A loop tyrosine is the landmark of this site on a SUKH-4 immunity protein from Caulobacteraceae. Small hydrophobic side chains lie nearby, and acidic residues dot the edges. The binder is a 64-residue minibinder with three helices. All structures and binding outcomes here are computed predictions, and none has been measured in an assay.

Target: MLPSWRGKMTPEDFKKLWEADGDQLIPVSAEEVASIEIPASAKVFLELAGLPEEAAPYLSFDPNSRGQPTDPIRLAMKRPDVLVVGSNAVGDPVAIRADGALVYLDHDANFAEFYINKDVETFAETSLRMRNLIAAAQRVGGPDAYLDGLVPAVLRDEFRAFLAANDPVALEPEALWFNEIASWAVGGANHP

Starting binder: MFRLFGKEAVERLKKSDDPRDRELYEALKRMDEISSDPDRDDDGYEELKRLFAKVMELRKQRRK

The predicted pose of the binder on its target:
Amino acid sequence: MLPSWRGKMTPEDFKKLWEADGDQLIPVSAEEVASIEIPASAKVFLELAGLPEEAAPYLSFDPNSRGQPTDPIRLAMKRPDVLVVGSNAVGDPVAIRADGALVYLDHDANFAEFYINKDVETFAETSLRMRNLIAAAQRVGGPDAYLDGLVPAVLRDEFRAFLAANDPVALEPEALWFNEIASWAVGGANHP
Amino acid sequence: MFRLFGKEAVERLKKSDDPRDRELYEALKRMDEISSDPDRDDDGYEELKRLFAKVMELRKQRRK
């Protein structure tokens, strides 16, 4: 079997891996993806696999979280150029830009963009790795481990290395994954 | 939000002797209710922000 030189998650693999434990993916209809200019590979991924109903940390992609183009927040953000696919814990829209990147649009910062991932395929793999990290942390530290931010250094370092190699912008300050990693107790408790 | 921490952890928060844990459970539950309401308005968004900040603060307090 040849290794994947591009390292990108396929829609078939994502669907198989994500749904194996009973979690759901929410596809984006062909009509919705046709309404916007995003990369063809993203459209294919969204139609064939979709996005997680809920993904760590605090992201939701169900139809209600995605909303309608006529919703007041969607009108207020004035971004007909992006595909809104979901929302974060405080209701900021999560969207895909024309270049394929995922961002959220911070309602309190005049809808300034905050980076999530470079494309939907990378977001999908990052979400899988995050789900696995949470499970592994809880096997080691007990069922409250992730609630308490107790992530073993080996798991943190592996997750960070994946992002460094595949989506280093996700590790820049204020990016979603940077903020989630920074929220873990390991750094403070272990002293630099 | 409930899925992030796992159902077992959330059930322990609900049943905890510590009132701060029960408050954390109620905040998570309320966030889920607001997020599930398609008729959410500006007051709903403000409440989500307040609850999210409360959740993060209560999580920090558990770490001590």
């Amino acid at each position: 079997m040849l290794p994947s030189w591009r390292g990108k998650m396929t829609p078939e693999d994502f669907k198989k891996l994500w749904e194996a434990d009973g979690d759901q993916l929410i596809p984006v209809s062909a009509e919705e993806v046709a309404s916007i200019e995003i990369p063809a590979s993203a459209k294919v991924f969204l139609e064939l696999a979709g996005l997680p109903e809920e993904a760590a940390p605090y992201l939701s992609f169900d139809p209600n979280s995605r909303g309608q183009p006529t919703d007041p927040i969607r009108l207020a953000m004035k971004r007909p150029d992006v595909l809104v696919v979901g929302s974060n814990a405080v209701g900021d829209p999560v969207a895909i830009r024309a270049d394929g990147a995922l961002v959220y649009l911070d309602h309190d910062a005049n809808f300034a963009e905050f980076y999530i991932n470079k494309d939907v395929e990378t977001f999908a793999e990052t979400s899988l790795r995050m789900r696995n990290l949470i499970a592994a942390a809880q096997r080691v530290g007990g069922p409250d481990a992730y609630l308490d931010g107790l992530v073993p250094a080996v798991l943190r370092d592996e997750f960070r290395a994946f992002l460094a190699a595949n989506d280093p912008v996700a590790l820049e300050p204020e990016a979603l994954w940077f903020n989630e990693i920074a929220s873990w107790a390991v750094g403070g408790a272990n002293h630099p | 939000m409930f899925r992030l921490f796992g159902k077992e952890a959330v059930e322990r928060l609900k049943k905890s002797d510590d009132p701060r844990d029960r408050e954390l459970y109620e905040a998570l539950k309320r966030m889920d209710e607001i997020s599930s309401d398609p008729d959410r308005d500006d007051d709903g968004y403000e409440e989500l922000k307040r609850l999210f900040a409360k959740v993060m603060e209560l999580r920090k307090q558990r770490r001590k």

Each round edits the incumbent, the best design so far, and is judged against it.

## Round 1: L4V, F5M, R59W

In the binder's N-terminal loop, Leu4 rests against target Ala56, Tyr58 and Tyr146, and Phe5 against Tyr146 and Leu147. Binder Arg59, in helix 3, hydrogen bonds to target Tyr58 and the backbone of Tyr146 and Leu147.

Here the edits sharply lower predicted binding. Neither Val4 nor Met5 reaches target Tyr146, and Trp59 keeps only the hydrogen bond to Leu147. Thinner packing and lost hydrogen bonds could both contribute, but the edits cannot be separated.

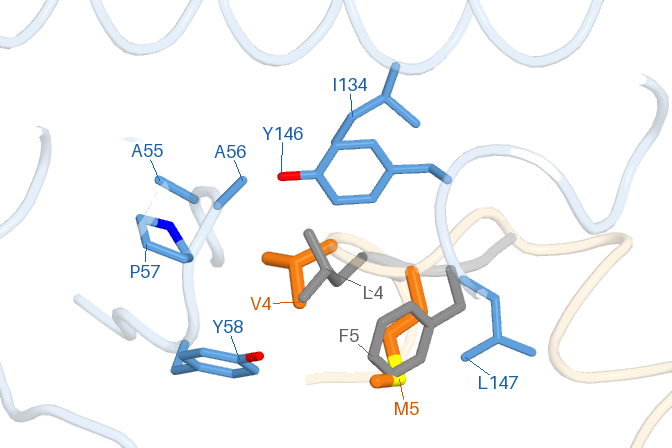
L4V and F5M near target Ala56, Tyr58, Tyr146 and Leu147, with old side chains gray, new ones orange and target residues blue. The close-ups each come from a single predicted structure, whose polar contacts are dashed; some don't hold up in repeat predictions, and the text doesn't count them.

## Round 2: R12T

Binder Arg12, in helix 1, lies against target Pro143 and forms a salt bridge with Asp144.

Predicted affinity shows no real departure from the incumbent, which stays. Thr12 only grazes target Asp144, while binder Glu8 takes up contact with Pro143. The salt bridge appears dispensable, perhaps because water competes well for these charges.

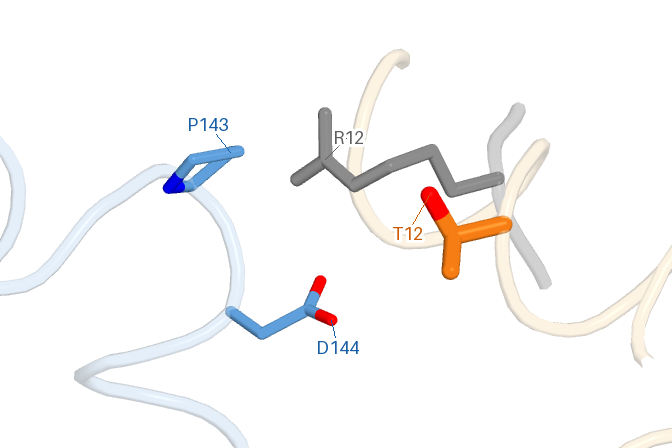
R12T beside target Pro143 and Asp144.

## Round 3: R3N

Arg3, in the binder's N-terminal loop, pairs with target Glu53 and leans on Glu54.

The model calls this variant equivalent, so the edit is not kept. Asn3 gives up the salt bridge but hydrogen bonds to target Glu54. A neutral donor seems an adequate substitute beside these acids.

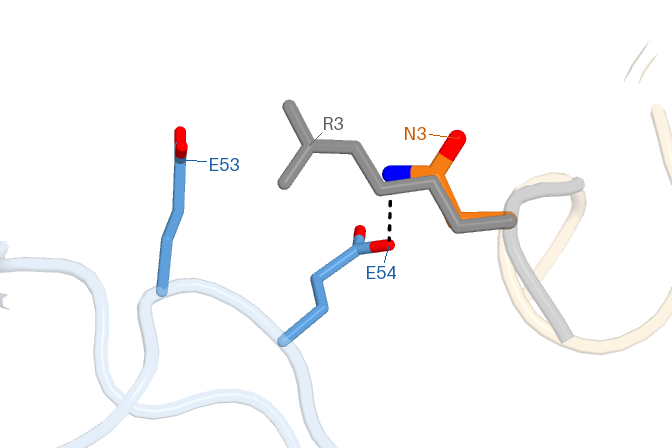
R3N beside target Glu53 and Glu54.

## Round 4: R3K, P38G, R40K

Binder Arg3 again starts out against target Glu53 and Glu54. In the binder loop between helices 2 and 3, Pro38 brushes target Asn64 and Arg40 has no lasting contact.

This mutant is predicted to bind more avidly, and it becomes the incumbent. Lys3 pairs with target Asp23 instead of Glu53, and binder Glu8 meets target Pro143. Gly38 and Lys40 add no contacts. The new charge pairing or a more flexible loop might help, but no edit is isolated.

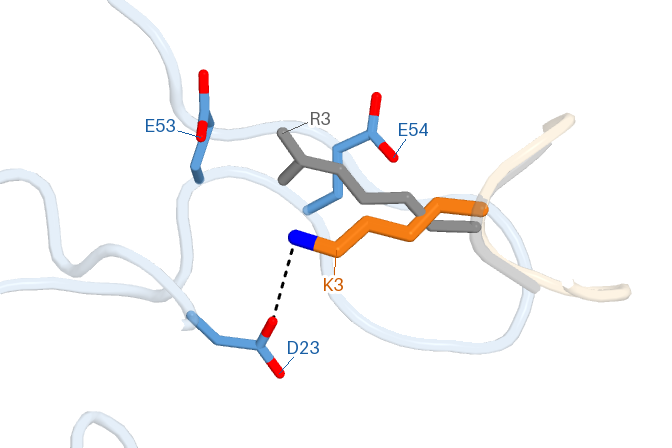
R3K among target Asp23, Glu53 and Glu54.

## Round 5: E8F, F52H, R59E

Binder Glu8, in helix 1, touches target Pro143. In helix 3, Phe52 sits against target Tyr58, Ala89, Val90, His191 and Pro192, while Arg59 bonds to the backbone of Tyr146 and Leu147.

The modelled interface is far less stable, with no reliable pose from which to read contacts. Histidine is more polar than phenylalanine, and glutamate cannot donate to backbone carbonyls as arginine does. Either could matter, as could Phe8.

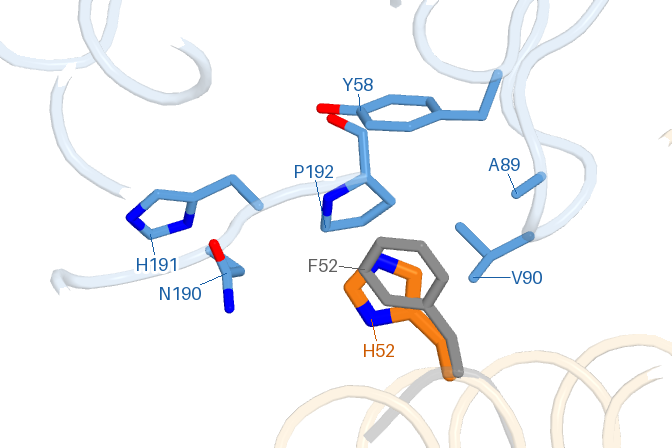
F52H, with the variant laid onto the earlier design's pose, near target Tyr58, Ala89, Val90, His191 and Pro192.

## Round 6: E8M, R12K, K49D

Binder Glu8 contacts target Pro143, and Arg12 pairs with Asp144. Binder Lys49, in helix 3, forms a salt bridge with target Asp108.

Here the edits lower predicted binding. Met8 and Lys12 preserve those contacts, whereas Asp49 hydrogen bonds to target His107 and puts a negative charge beside Asp108. That charge reversal is the natural suspect, although it is not tested alone.

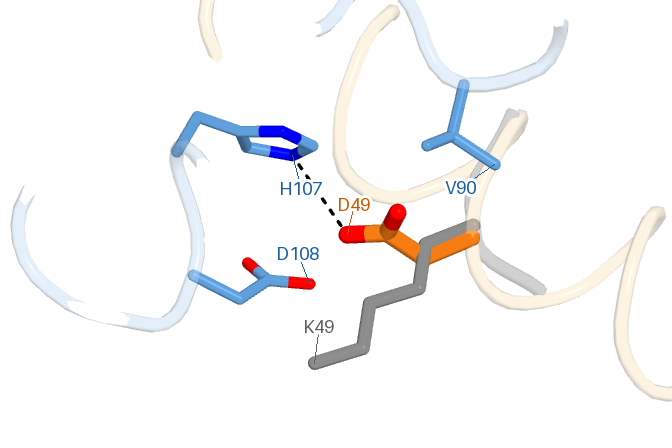
K49D near target Val90, His107 and Asp108.

## Round 7: L4I

In the incumbent, binder Leu4 lies against target Ala56, Pro57 and Tyr146.

Expected affinity is essentially unchanged, and leucine stays. Ile4 keeps those neighbors and adds target Tyr58. Rearranging the same hydrophobic bulk apparently offers little, even with extra contact.

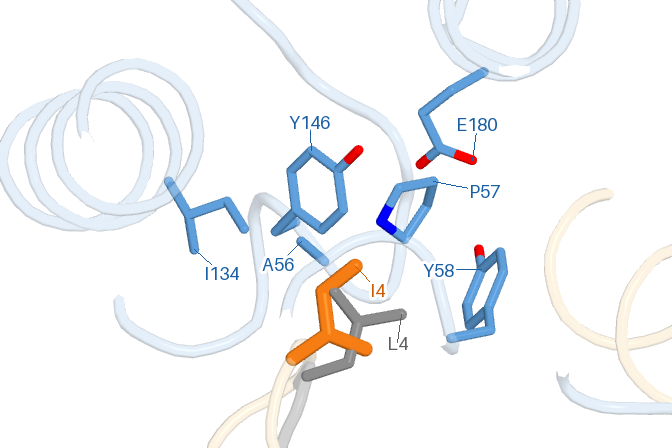
L4I among target Ala56, Pro57, Tyr58 and Tyr146.

## Round 8: L48F, F52V, R62V

All three positions are in binder helix 3. Leu48 rests on target Val90, Phe52 covers the patch around Tyr58, Ala89 and Val90, and Arg62 touches Leu147 while pairing with Asp144 and Asp148.

The prediction comes out far worse, and the model cannot place the binder with confidence. Phe48 may crowd its spot, Val52 may leave a gap, and Val62 cannot form salt bridges. Their individual costs are unknown.

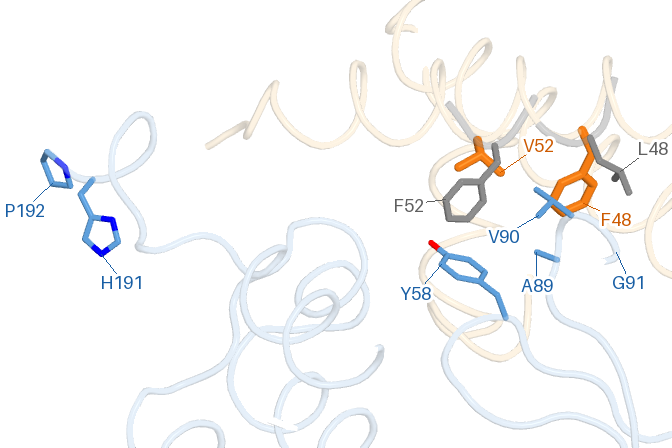
F52V and L48F near target Tyr58, Ala89, Val90 and Gly91.

## Round 9: L4Q

Binder Leu4 offers only nonpolar contact to target Ala56, Pro57 and Tyr146.

The L4Q mutant should bind more avidly, according to the model, and takes over as incumbent. Gln4 lies against target Ala56 and Tyr58 and hydrogen bonds to the Tyr58 backbone. Its amide probably satisfies a polar group that leucine and isoleucine cannot.

Neighboring binder residues gain too: Met1 forms a backbone hydrogen bond with target Glu54, Lys3 pairs with Glu53, and Phe5 reaches Tyr58. The whole loop may be better seated.

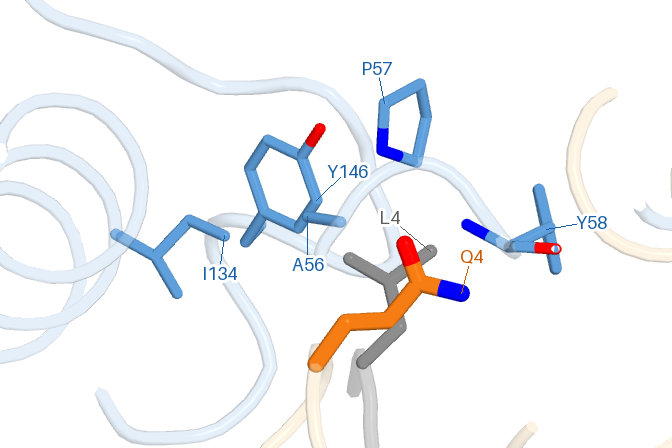
L4Q among target Ala56, Pro57, Tyr58 and Tyr146.

## Round 10: F52Y

Binder Phe52 presses against target Tyr58, Ala89 and Val90.

The modelled interface is about as stable as before, so phenylalanine remains. Tyr52 has the same neighbors and gains no hydrogen bond. The ring probably does the work, with the hydroxyl merely tolerated.

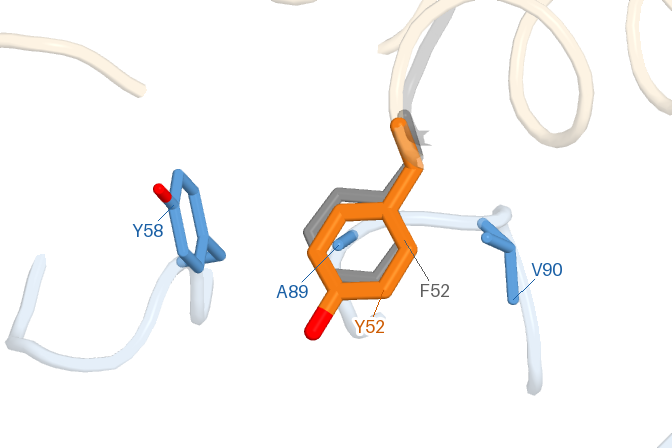
F52Y against target Tyr58, Ala89 and Val90.

## Round 11: G38L

Gly38, in the binder loop before helix 3, makes only glancing contact with target Asn64.

Here G38L lowers predicted binding and is dropped. Leu38 does settle against target Asn64, so more contact is not automatically helpful. A greasy side chain may be a poor partner for that amide, or the loop may prefer glycine's freedom.

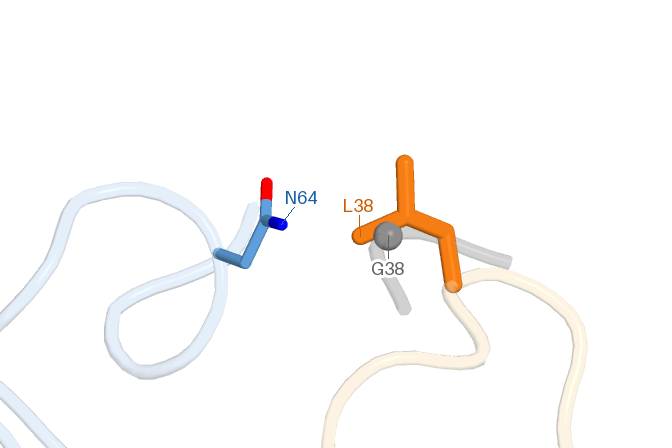
G38L beside target Asn64.

## Round 12: Q4K

Binder Gln4 touches target Ala56 and Tyr58 and bonds to the Tyr58 backbone.

Predicted affinity falls steeply from the incumbent's. Yet Lys4 looks well connected, with hydrogen bonds to target Tyr58 and the Pro57 backbone, plus a salt bridge to Glu180. Those contacts do not explain the decline.

Glutamine's backbone bond is gone, and binder Phe5 loses target Tyr58, but the leucine design lacks both as well. The extra cost may come from stripping water off a charge among largely nonpolar neighbors.

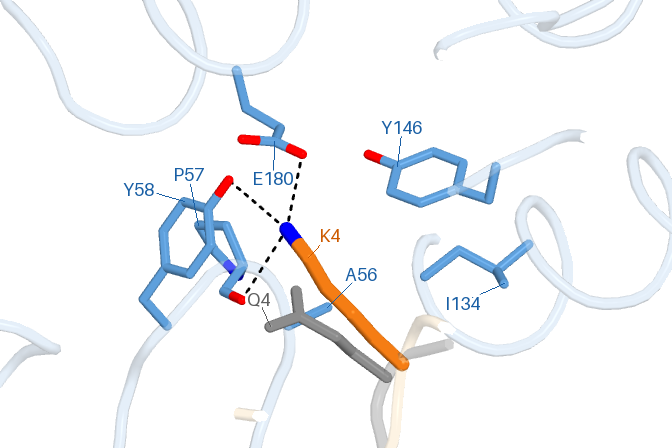
Q4K among target Ala56, Pro57, Tyr58, Tyr146 and Glu180.

## Round 13: K3E

Binder Lys3 pairs with target Glu53, and it leans on Glu54 and shares a backbone hydrogen bond with it.

The model rates this variant worse than the incumbent. Glu3 loses those interactions and sits close to the negative charges of target Asp23 and Glu54. Since neutral asparagine is tolerated in round 3, repulsion is a likelier explanation than the missing salt bridge alone.

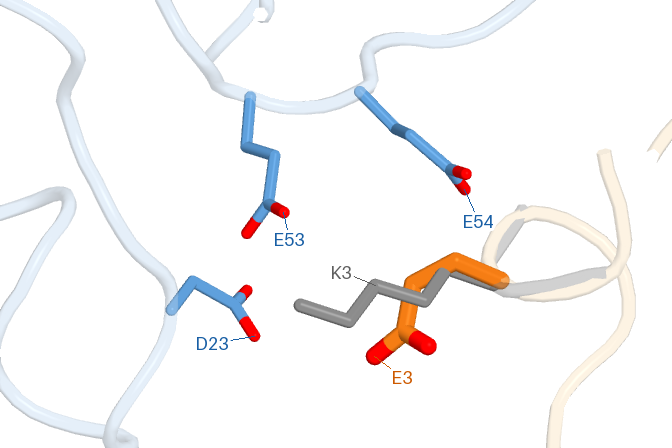
K3E among target Asp23, Glu53 and Glu54.

## Round 14: M1F, D42I, K64Q

Binder Met1 rests on target Tyr58 and makes a backbone hydrogen bond with Glu54. Neither Asp42, in binder helix 3, nor the C-terminal Lys64 has a consistent target contact.

This mutant is expected to bind more tightly and becomes the incumbent. Phe1 keeps methionine's contacts and extends to target Ala89, Ile42 meets target Pro72, and Gln64 stays uninvolved. Binder Tyr45 also gains a hydrogen bond to target Asp71, and Gln4 reaches Tyr146. Broader hydrophobic coverage is a plausible reason, though credit belongs to the set.

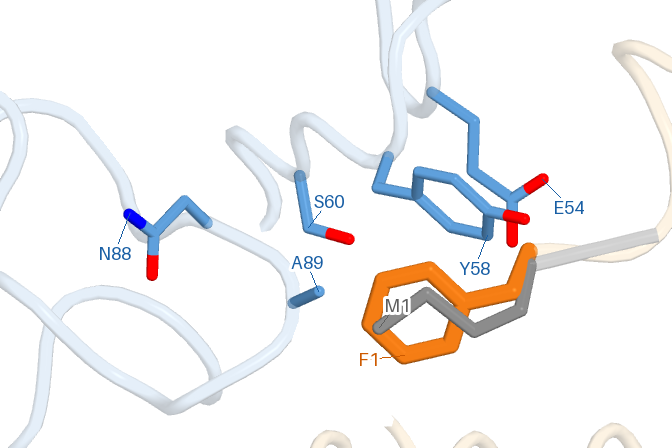
M1F near target Glu54, Tyr58 and Ala89.

## Round 15: D39N

Asp39, in the binder loop before helix 3, has no persistent partner on the target.

The predicted interface is about equally stable, and the edit is left out. Asn39 only skims target Gln68, which suggests that this charge is too peripheral to matter much.

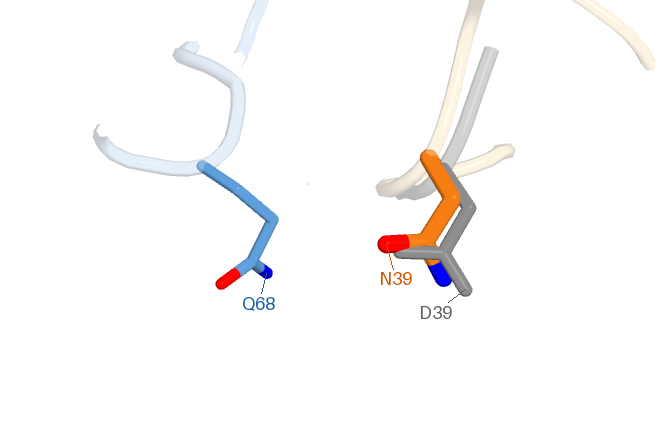
D39N near target Gln68.

## Round 16: K15N, S36A, D39N

Binder Lys15, in helix 1, and Asp39 make no regular target contact. Ser36, in binder helix 2, has a backbone hydrogen bond with target Asn64.

Here the edits keep predicted binding steady, and the incumbent stands. Asn15 finds no partner, and Asn39 again brushes target Gln68. Ala36 retains the backbone bond, which evidently does not require serine's hydroxyl.

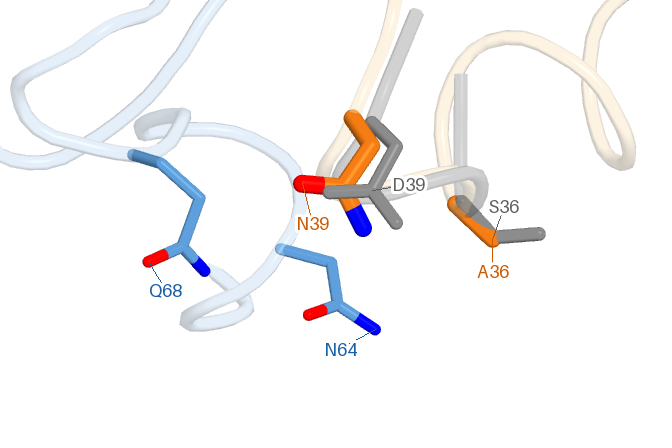
S36A and D39N near target Asn64 and Gln68.

## What this target wants

The best design is the one from round 14, carrying M1F, R3K, L4Q, P38G, R40K, D42I and K64Q. It is predicted to bind far better than the start, with a confidently modelled interface.

Final binder: FFKQFGKEAVERLKKSDDPRDRELYEALKRMDEISSDGDKDIDGYEELKRLFAKVMELRKQRRQ

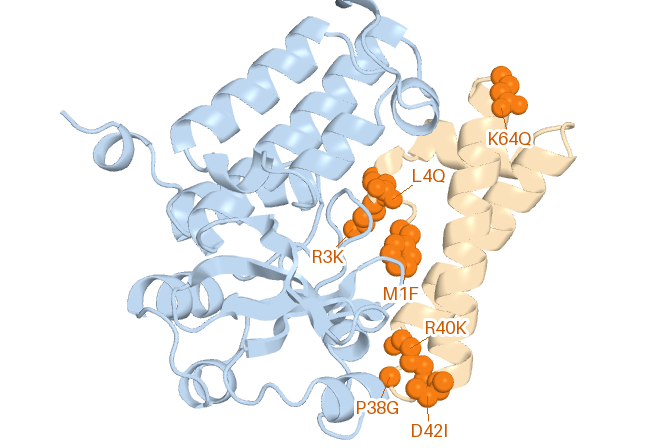
The whole final complex, with the target pale blue, the binder pale orange and side chains that differ from the start as orange spheres.

The predictions favor hydrophobic cover over target Tyr58, Ala89, Val90, Tyr146 and Leu147, supplied by binder Phe1, Phe5, Leu48 and an aromatic ring at position 52, either phenylalanine or tyrosine. Within that cover, position 4 does best with glutamine, whose neutral amide reaches the target's Tyr58 backbone. This is the only gain traced to a single edit. Binder Ile42 and Tyr45 extend the interface to target Asp71, Pro72 and Ile73.

Around the acidic rim, the predictions favor positive or neutral polar side chains at binder position 3. They also support keeping binder Lys49 opposite target Asp108, Arg59 on the Tyr146 and Leu147 backbone, and Arg62 between Asp144 and Asp148, although these three are only ever changed alongside other edits. Binder positions 12, 15, 36 and 39 tolerate the substitutions tried.

The choices to avoid, going by these predictions, are lysine at binder position 4, leucine at 38 and an acid at 3. With less certainty, the same goes for an acid at 49 or 59 and a smaller side chain at 52.